Scientist: What surface does this nanobody cover on its target, the PemK-like protein from Natronococcus?

The target sequence: MNEPFPRGAVVVSGDLVGSRSKRPFVLISTEAHPFYGEEYTAIPLTTTSRSAAFELTETRFREGGLPRRSYALPWNIATLKHEGVSTHAGTLTQEATETLVEQAIGYLREDPP

The starting nanobody: QVQLVESGGGLVQAGGSLRLSCAASGYTSSLLSMGWYRQAPGKERELVAGIFFRSGITYYADSVKGRFTISRDNAKNTVYLQMNSLKPEDTAVYYCAALDRHNLNYRYWGQGTQVTVSS

Here is the predicted structure of the unmutated complex.
Amino acid sequence: MNEPFPRGAVVVSGDLVGSRSKRPFVLISTEAHPFYGEEYTAIPLTTTSRSAAFELTETRFREGGLPRRSYALPWNIATLKHEGVSTHAGTLTQEATETLVEQAIGYLREDPP
Amino acid sequence: QVQLVESGGGLVQAGGSLRLSCAASGYTSSLLSMGWYRQAPGKERELVAGIFFRSGITYYADSVKGRFTISRDNAKNTVYLQMNSLKPEDTAVYYCAALDRHNLNYRYWGQGTQVTVSS
Repeated sequence: MNEPFPRGAVVVSGDLVGSRSKRPFVLISTEAHPFYGEEYTAIPLTTTSRSAAFELTETRFREGGLPRRSYALPWNIATLKHEGVSTHAGTLTQEATETLVEQAIGYLREDPP
Repeated sequence: QVQLVESGGGLVQAGGSLRLSCAASGYTSSLLSMGWYRQAPGKERELVAGIFFRSGITYYADSVKGRFTISRDNAKNTVYLQMNSLKPEDTAVYYCAALDRHNLNYRYWGQGTQVTVSS
């Protein structure tokens, strides 16, 4: 298997099948993913500011970045194929990645009684 | 809305230990995480350690791994930073920080507590 992108990588990729447009995503899956290295669980980015979106400031990157201020959408979860990734634009810090994942889990998991 | 109060700073010899505390008050029911940052004179504020409230996952700066431990008192909204094997390079003002899940783009800060490690 080729080298997987690291968790927290910000990549430009097409969505699953049939998309010709590419857009940025943050990779959030771990080595526990059943198709690790071939597929990733990811969160899309947008340049549109929204109140619940996770702003990717320069301090939230440990390397690289994006040309425009971008926001991760933690309620929006997608699957990407490794072969669909065209660019590794940067990588978030561990803190930023975990914050994004914790928020995403909060949208999926019910509060305990 | 959230107030953070640090304590436990002071002067310590190299190789010694300190334990910092940070108590959160106000509207704390939706806190996502708390953690510690530090700032030495002439340097930028840098992450030291943090803990996520739902999962309990902890994270650390490489420079402190194995020496510092973050923990949380679940009965109180208080986090602790146990600092062992202290070095002169650890000298800094230590700030408690918190994130609320309703606004991930605003970090709450305490006023800071001085830690000085003499050689």

Colleague: Mostly an acidic helical face bearing the target's Glu95, Glu98, Thr99, Glu102 and Gln103, plus a neighboring patch of Ala53, Phe54, Glu55 and Arg60. Numbering runs sequentially along each chain, not by an antibody scheme. The structures and every rise or fall in binding are computed, with no measurement behind them.

Scientist: The first round changes leucine 32 to phenylalanine in the binder's CDR1, where the leucine rests against the target's Glu102. What happens?

Colleague: The design is more likely to bind, by the model, and becomes the baseline for further mutations. Phe32 spreads across the target's Thr99, Glu102 and Gln103. The broader ring probably covers the helix better, though contacts also come and go elsewhere.

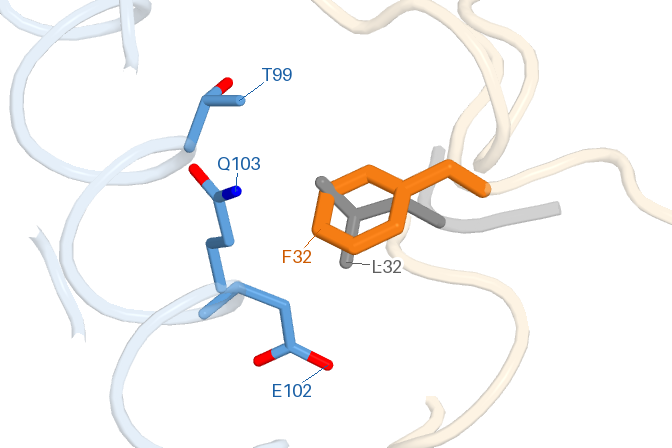
Leucine 32 to phenylalanine, with the old side chain gray, the new one orange, and target Thr99, Glu102 and Gln103 blue. Throughout, dashed lines are the polar contacts of just the one model drawn; the text counts only contacts that most of the models share.

Scientist: In CDR3, Leu104 touches the target's Gln103, and its backbone hydrogen-bonds to the target's Arg60. What about leucine 104 to aspartate?

Colleague: By the model, binding is far less likely, and no reliable pose emerges. Trading a greasy side chain for a negative charge probably suits this acidic surface poorly.

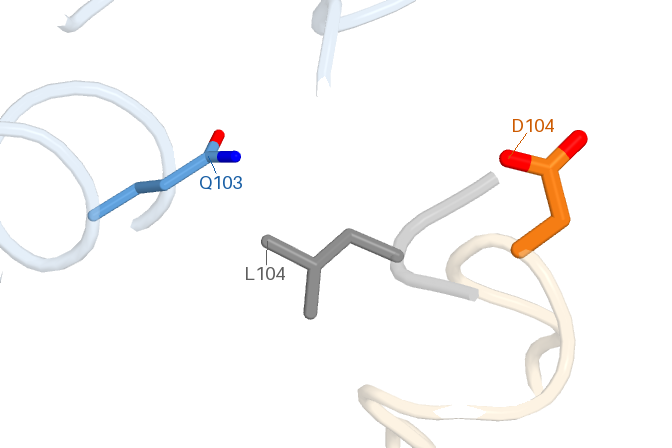
Leucine 104 to aspartate, overlaid on the earlier pose beside target Gln103.

Scientist: And leucine 99 to isoleucine? That CDR3 residue only grazes the target's Glu95 and Thr99.

Colleague: The model rates it far less likely to bind and cannot place it with confidence. Such faint contacts don't explain that; perhaps Leu99 supports the loop's shape.

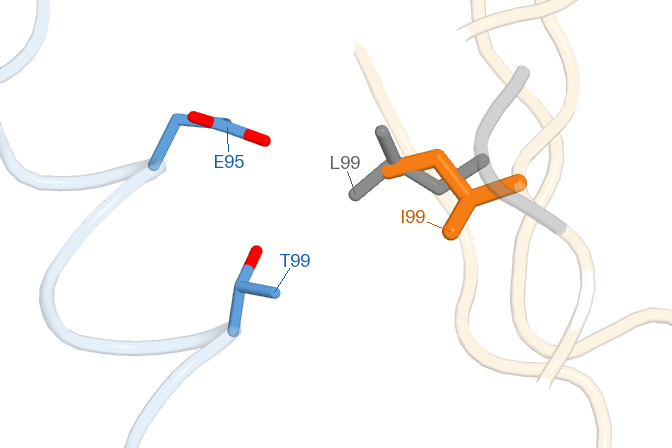
Leucine 99 to isoleucine, near target Glu95 and Thr99.

Scientist: The next round pairs serine 55 to threonine with leucine 104 to valine. Ser55, in CDR2, hydrogen-bonds to the target's Glu102, while Leu104 meets the target's Arg60 and Gln103.

Colleague: Together they make binding more likely, by the model, so both join the baseline. Thr55 keeps the hydrogen bond and also presses against Glu102. Val104 retains the leucine's contacts and adds the target's Phe54. Both may fit more snugly, but neither can be credited alone.

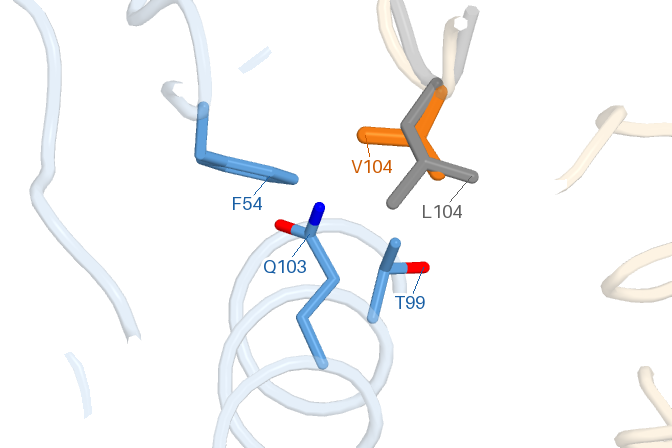
Leucine 104 to valine, with target Phe54, Thr99 and Gln103.

Scientist: The binder's Phe32 lies over the target's Thr99, Glu102 and Gln103. How does phenylalanine 32 to serine fare?

Colleague: It is less likely to bind, by the model. Ser32 makes no lasting contact, and the binder's Thr55 loses its hydrogen bond. The binder's Arg54 switches its salt bridge from the target's Asp111 to Glu102, which apparently doesn't make up for the missing ring.

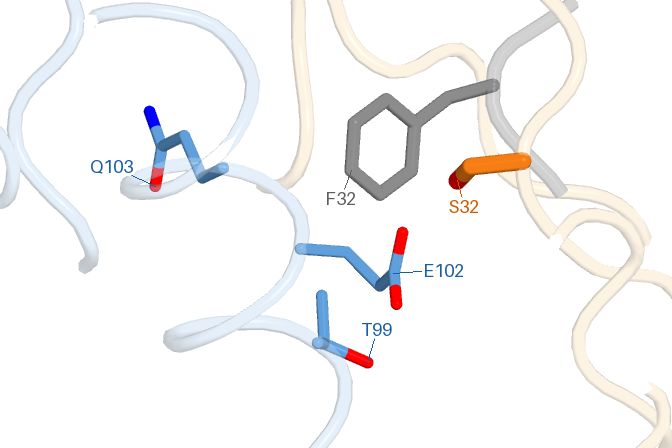
Phenylalanine 32 to serine, with target Thr99, Glu102 and Gln103.

Scientist: What of phenylalanine 52 to tyrosine with valine 104 to proline? Phe52, in CDR2, covers the target's Glu98, Thr99 and Glu102. Val104 touches the target's Phe54 and Gln103 and bonds to its Arg60 through the backbone.

Colleague: That pair is far less likely to bind, by the model, with no trustworthy pose. The added hydroxyl might crowd the helix, or proline might distort CDR3.

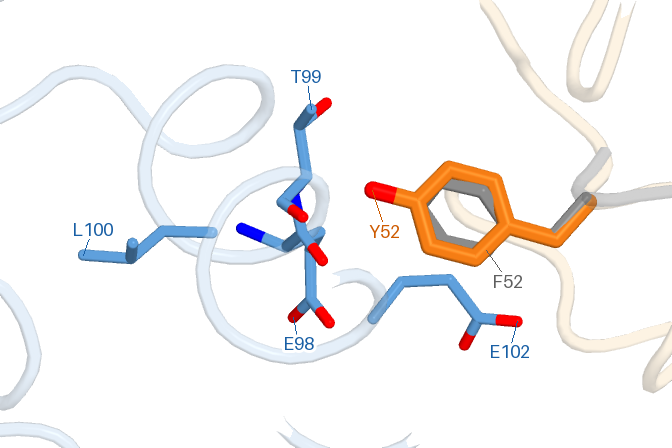
Phenylalanine 52 to tyrosine, overlaid on the earlier pose with target Glu98, Thr99, Leu100 and Glu102.

Scientist: Suppose that same ring on the helix changes by phenylalanine 52 to leucine, alongside isoleucine 57 to leucine. The binder's Ile57 just brushes the target's Glu102.

Colleague: Binding becomes far less likely, by the model. Leu52 reaches only Glu102, Leu57 meets the target's Glu98, and the nanobody shifts, losing its Thr55 hydrogen bond and Arg54 salt bridge. Losing the ring is a plausible cause, though it isn't isolated here.

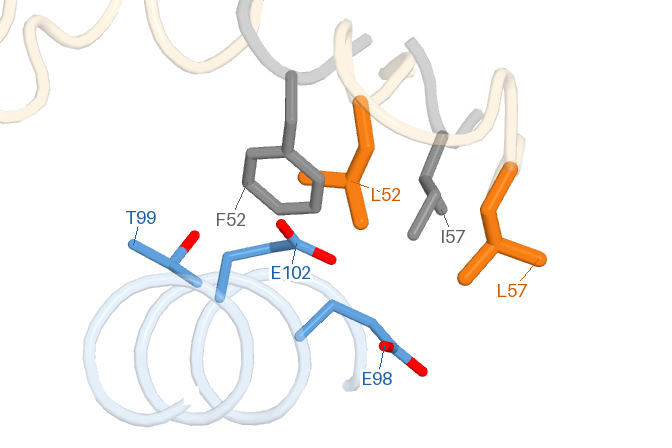
Phenylalanine 52 to leucine and isoleucine 57 to leucine, with target Glu98, Thr99 and Glu102.

Scientist: Now arginine 54 to serine with leucine 99 to isoleucine. The binder's Arg54 forms a salt bridge with the target's Asp111, and its Leu99 skims the helix.

Colleague: The model finds this far less likely to bind and gives no dependable pose. The isoleucine already did comparable harm alone, so this says little about the salt bridge.

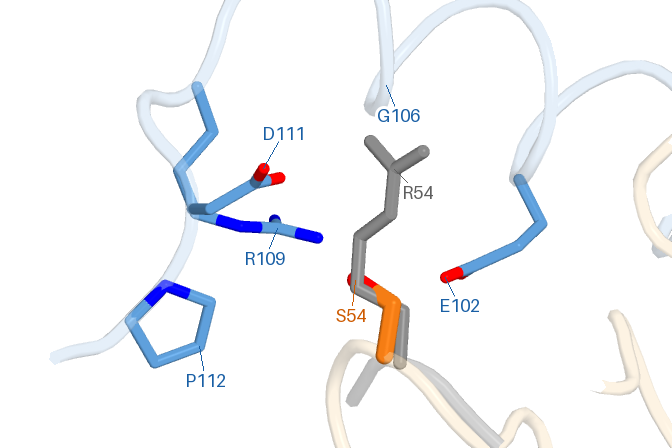
Arginine 54 to serine, with target Glu102, Gly106, Arg109, Asp111 and Pro112.

Scientist: How about phenylalanine 52 to glutamate with arginine 107 to asparagine? The ring sits on the helix, and CDR3's Arg107 pairs with the target's Glu95, though close to the target's like-charged Arg60.

Colleague: Far less likely to bind, by the model, and its placement is uncertain. Adding an acid among glutamates while removing a positive partner probably outweighs any relief of repulsion.

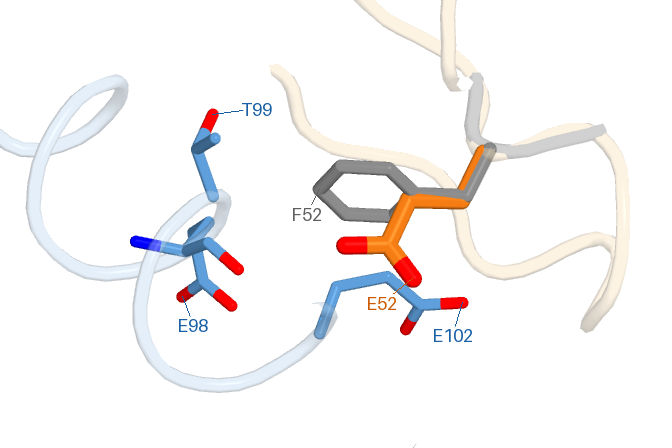
Phenylalanine 52 to glutamate, overlaid on the earlier pose with target Glu98, Thr99 and Glu102.

Scientist: What does phenylalanine 32 to asparagine do, replacing the ring over the target's Thr99, Glu102 and Gln103?

Colleague: It leaves the design far less likely to bind, by the model, without a clear pose. As with serine, a polar group seems a poor substitute for nonpolar packing.

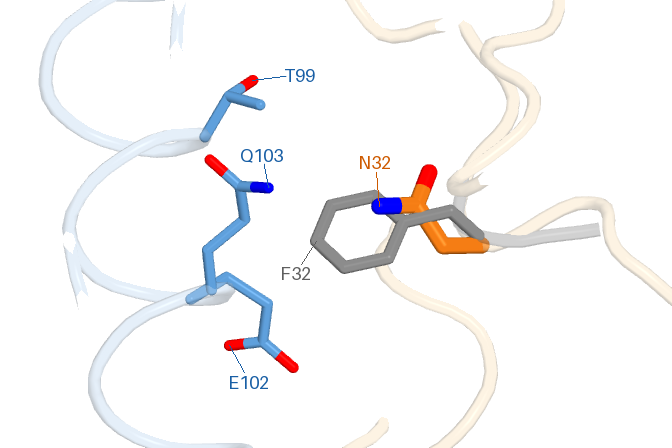
Phenylalanine 32 to asparagine, overlaid on the earlier pose with target Thr99, Glu102 and Gln103.

Scientist: CDR3's Asn105 hydrogen-bonds to the target's Arg60 and to the backbone of its Ala53 and Glu55. What follows from asparagine 105 to leucine?

Colleague: By the model, the chance of binding drops sharply, and no convincing complex forms. Leucine is similar in size, but its side chain cannot make those hydrogen bonds, which likely anchor the loop.

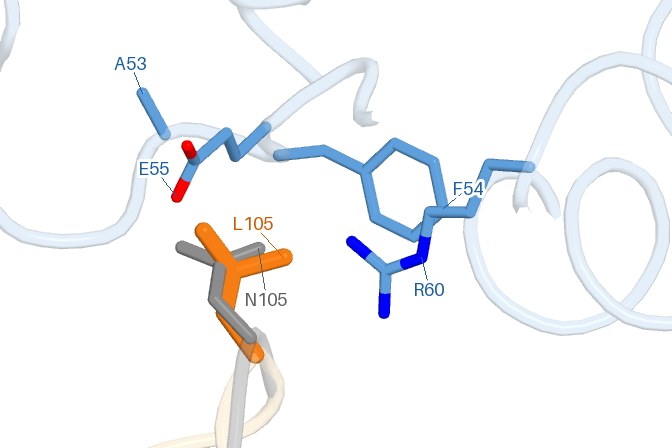
Asparagine 105 to leucine, overlaid on the earlier pose with target Ala53, Phe54, Glu55 and Arg60.

Scientist: Another round combines phenylalanine 52 to tyrosine and leucine 99 to glutamate. The ring lies against the target helix, which the leucine hardly reaches.

Colleague: This one is far less likely to bind, by the model, and its pose is unresolved. Glutamate may be repelled by the target's Glu95, but any disturbance of Leu99 may be costly, and the tyrosine is also a suspect.

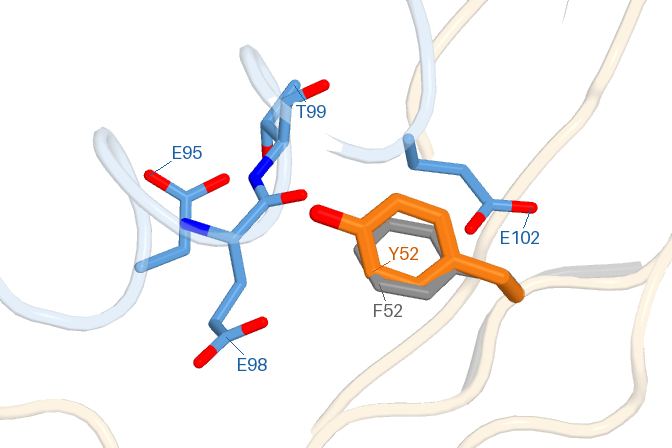
Phenylalanine 52 to tyrosine, overlaid on the earlier pose with target Glu95, Glu98, Thr99 and Glu102.

Scientist: And phenylalanine 32 to valine with valine 104 to isoleucine? On the target, the former residue contacts Thr99, Glu102 and Gln103, and the latter Phe54, Gln103 and Arg60.

Colleague: The result is more likely to bind, by the model, and becomes the baseline. Val32 touches only Glu102, while Ile104 keeps the valine's contacts and adds Thr99. The pose shifts: the binder's Phe52 gains the target's Glu95, and the binder's Arg54 leaves the target's Asp111 for Glu102, to which Thr55 no longer hydrogen-bonds. Better packing elsewhere may offset the smaller residue at 32, but the mutations' effects can't be separated.

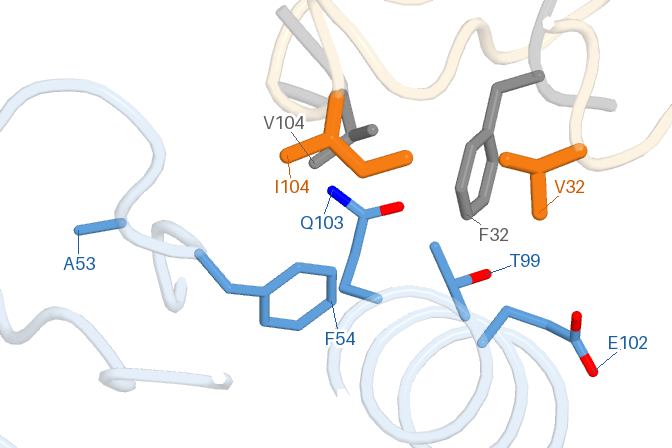
Valine 104 to isoleucine and phenylalanine 32 to valine, with target Ala53, Phe54, Thr99, Glu102 and Gln103.

Scientist: The binder's Arg54 now lies against the target's Glu102 and Ile105, near its Arg109. Our Leu99 lightly touches the target's Arg60, Glu95 and Thr99. What about arginine 54 to serine with leucine 99 to proline?

Colleague: The model makes binding far less likely and settles on no firm pose. The lost salt bridge, a proline kink in CDR3, or both could be responsible.

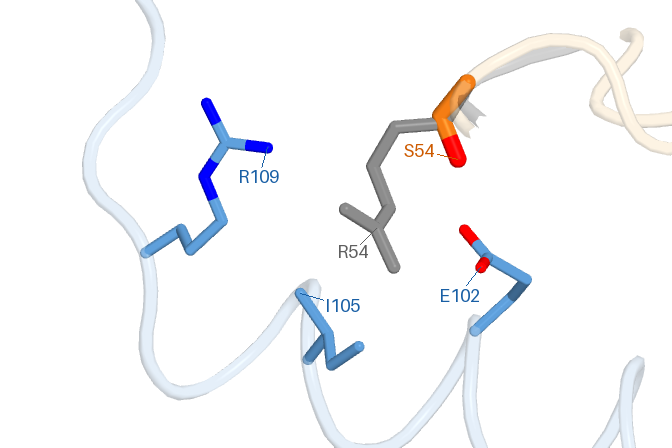
Arginine 54 to serine, overlaid on the earlier pose with target Glu102, Ile105 and Arg109.

Scientist: Then isoleucine 104 to leucine with arginine 107 to tyrosine? The isoleucine nestles against the target's Phe54, Thr99 and Gln103, and the arginine pairs with its Glu95.

Colleague: That design is far less likely to bind, by the model, and lacks a credible pose. Earlier baselines accommodated Leu104, so I suspect the lost salt bridge, though leucine may also suit the shifted pose less.

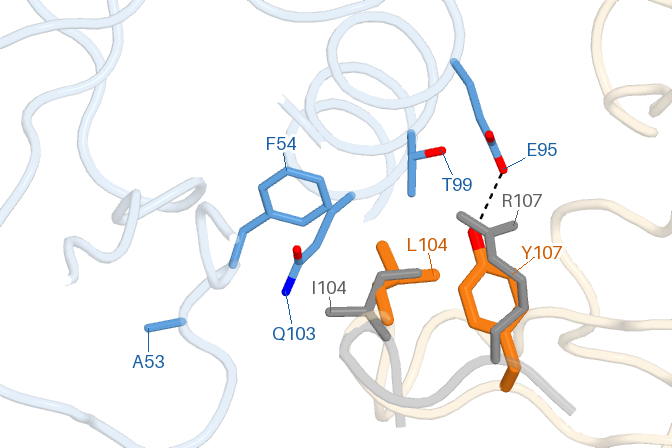
Isoleucine 104 to leucine and arginine 107 to tyrosine, with target Ala53, Phe54, Glu95, Thr99 and Gln103.

Scientist: The binder's Val32 leans on the target's Glu102. How does valine 32 to glutamate do?

Colleague: Binding is far less likely, by the model, with no reliable placement. The two neighboring acids would presumably repel each other.

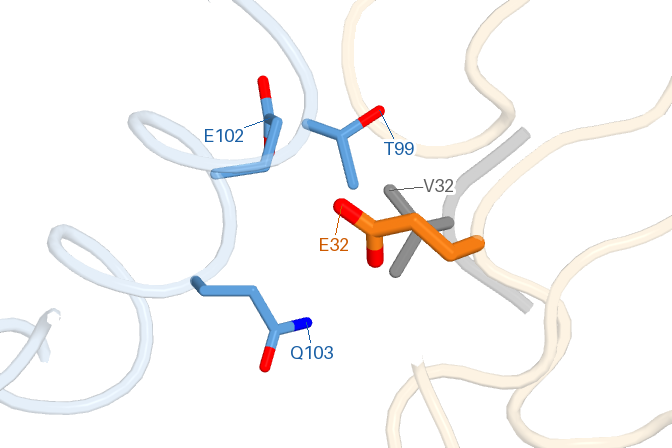
Valine 32 to glutamate, with target Thr99, Glu102 and Gln103.

Scientist: Consider serine 33 to aspartate with arginine 101 to leucine. CDR1's Ser33 has no stable contact. CDR3's Arg101 hydrogen-bonds to the target's Gln103 and Glu102 backbone, and touches its Gly106.

Colleague: By the model, they leave the nanobody far less likely to bind. Asp33 sits near the target's like-charged Glu95, and Leu101 merely rests on Gln103, without the hydrogen bonds. Either change could account for the decline.

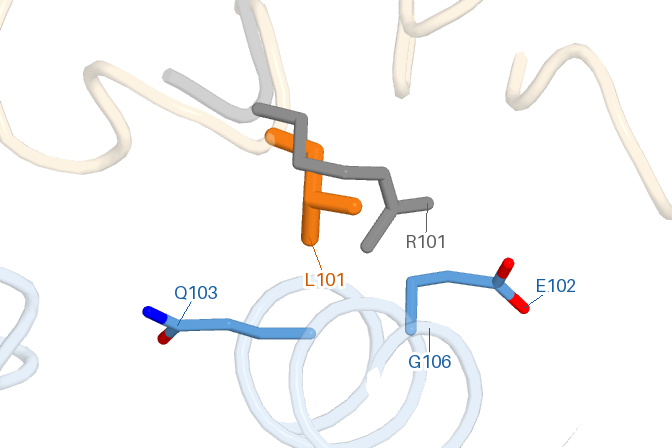
Arginine 101 to leucine, with target Glu102, Gln103 and Gly106.

Scientist: What about asparagine 105 to threonine with arginine 107 to lysine? The asparagine bonds to the target's Ala53, Glu55 and Arg60, and the arginine to its Glu95.

Colleague: The model judges this far less likely to bind and can't position it confidently. Polarity and charge are preserved, so exact reach and geometry probably matter at one or both sites.

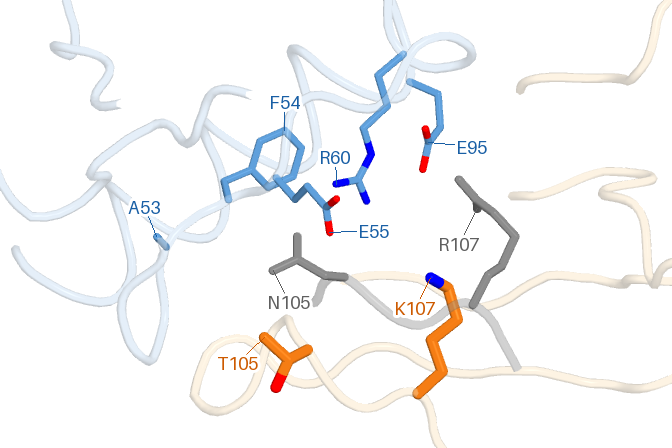
Asparagine 105 to threonine and arginine 107 to lysine, with target Ala53, Phe54, Glu55, Arg60 and Glu95.

Scientist: And valine 32 to lysine, where the valine meets the target's Glu102?

Colleague: It is far less likely to bind, by the model, with no well-defined pose. Even beside an acid, this position seems to need nonpolar packing more than an opposite charge.

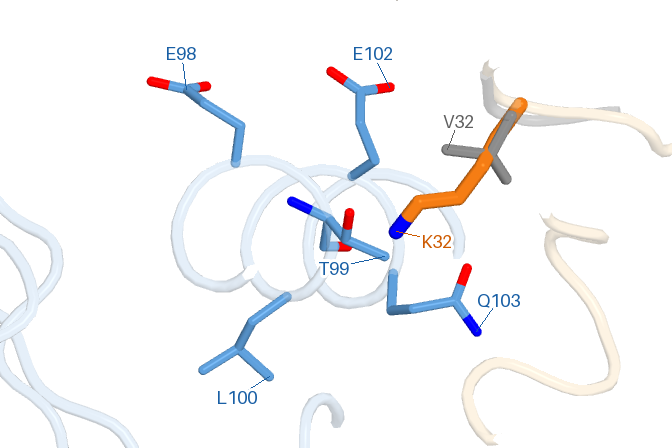
Valine 32 to lysine, overlaid on the earlier pose with target Glu98, Thr99, Leu100, Glu102 and Gln103.

Scientist: Which design comes out best overall?

Colleague: The one carrying leucine 32 to valine, serine 55 to threonine and leucine 104 to isoleucine. By the model it is far more likely to bind than the start, with moderate confidence in its interface.

Its sequence: QVQLVESGGGLVQAGGSLRLSCAASGYTSSLVSMGWYRQAPGKERELVAGIFFRTGITYYADSVKGRFTISRDNAKNTVYLQMNSLKPEDTAVYYCAALDRHNINYRYWGQGTQVTVSS

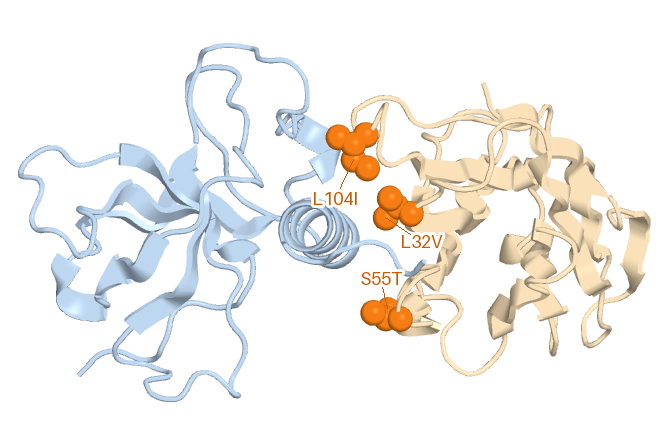
The whole final complex, with the target pale blue, the binder pale orange and side chains that differ from the start as orange spheres.

Scientist: So what does this target want from a binder?

Colleague: The predictions favor nonpolar side chains at binder positions 32 and 104, best as valine and isoleucine together, with Phe52 lying across the helix. They favor Asn105 for hydrogen bonds to the target's loop and Arg60, and keeping the binder's Leu99 despite its slight contact. They also favor binder arginines at 54, 101 and 107, facing the target's Glu102, Gln103 and Glu95 respectively, although the evidence for these and for Phe52 comes only from paired mutations. They argue against polar or charged residues at 32, acids facing this acidic surface, and assuming that a conservative swap in CDR3 is harmless.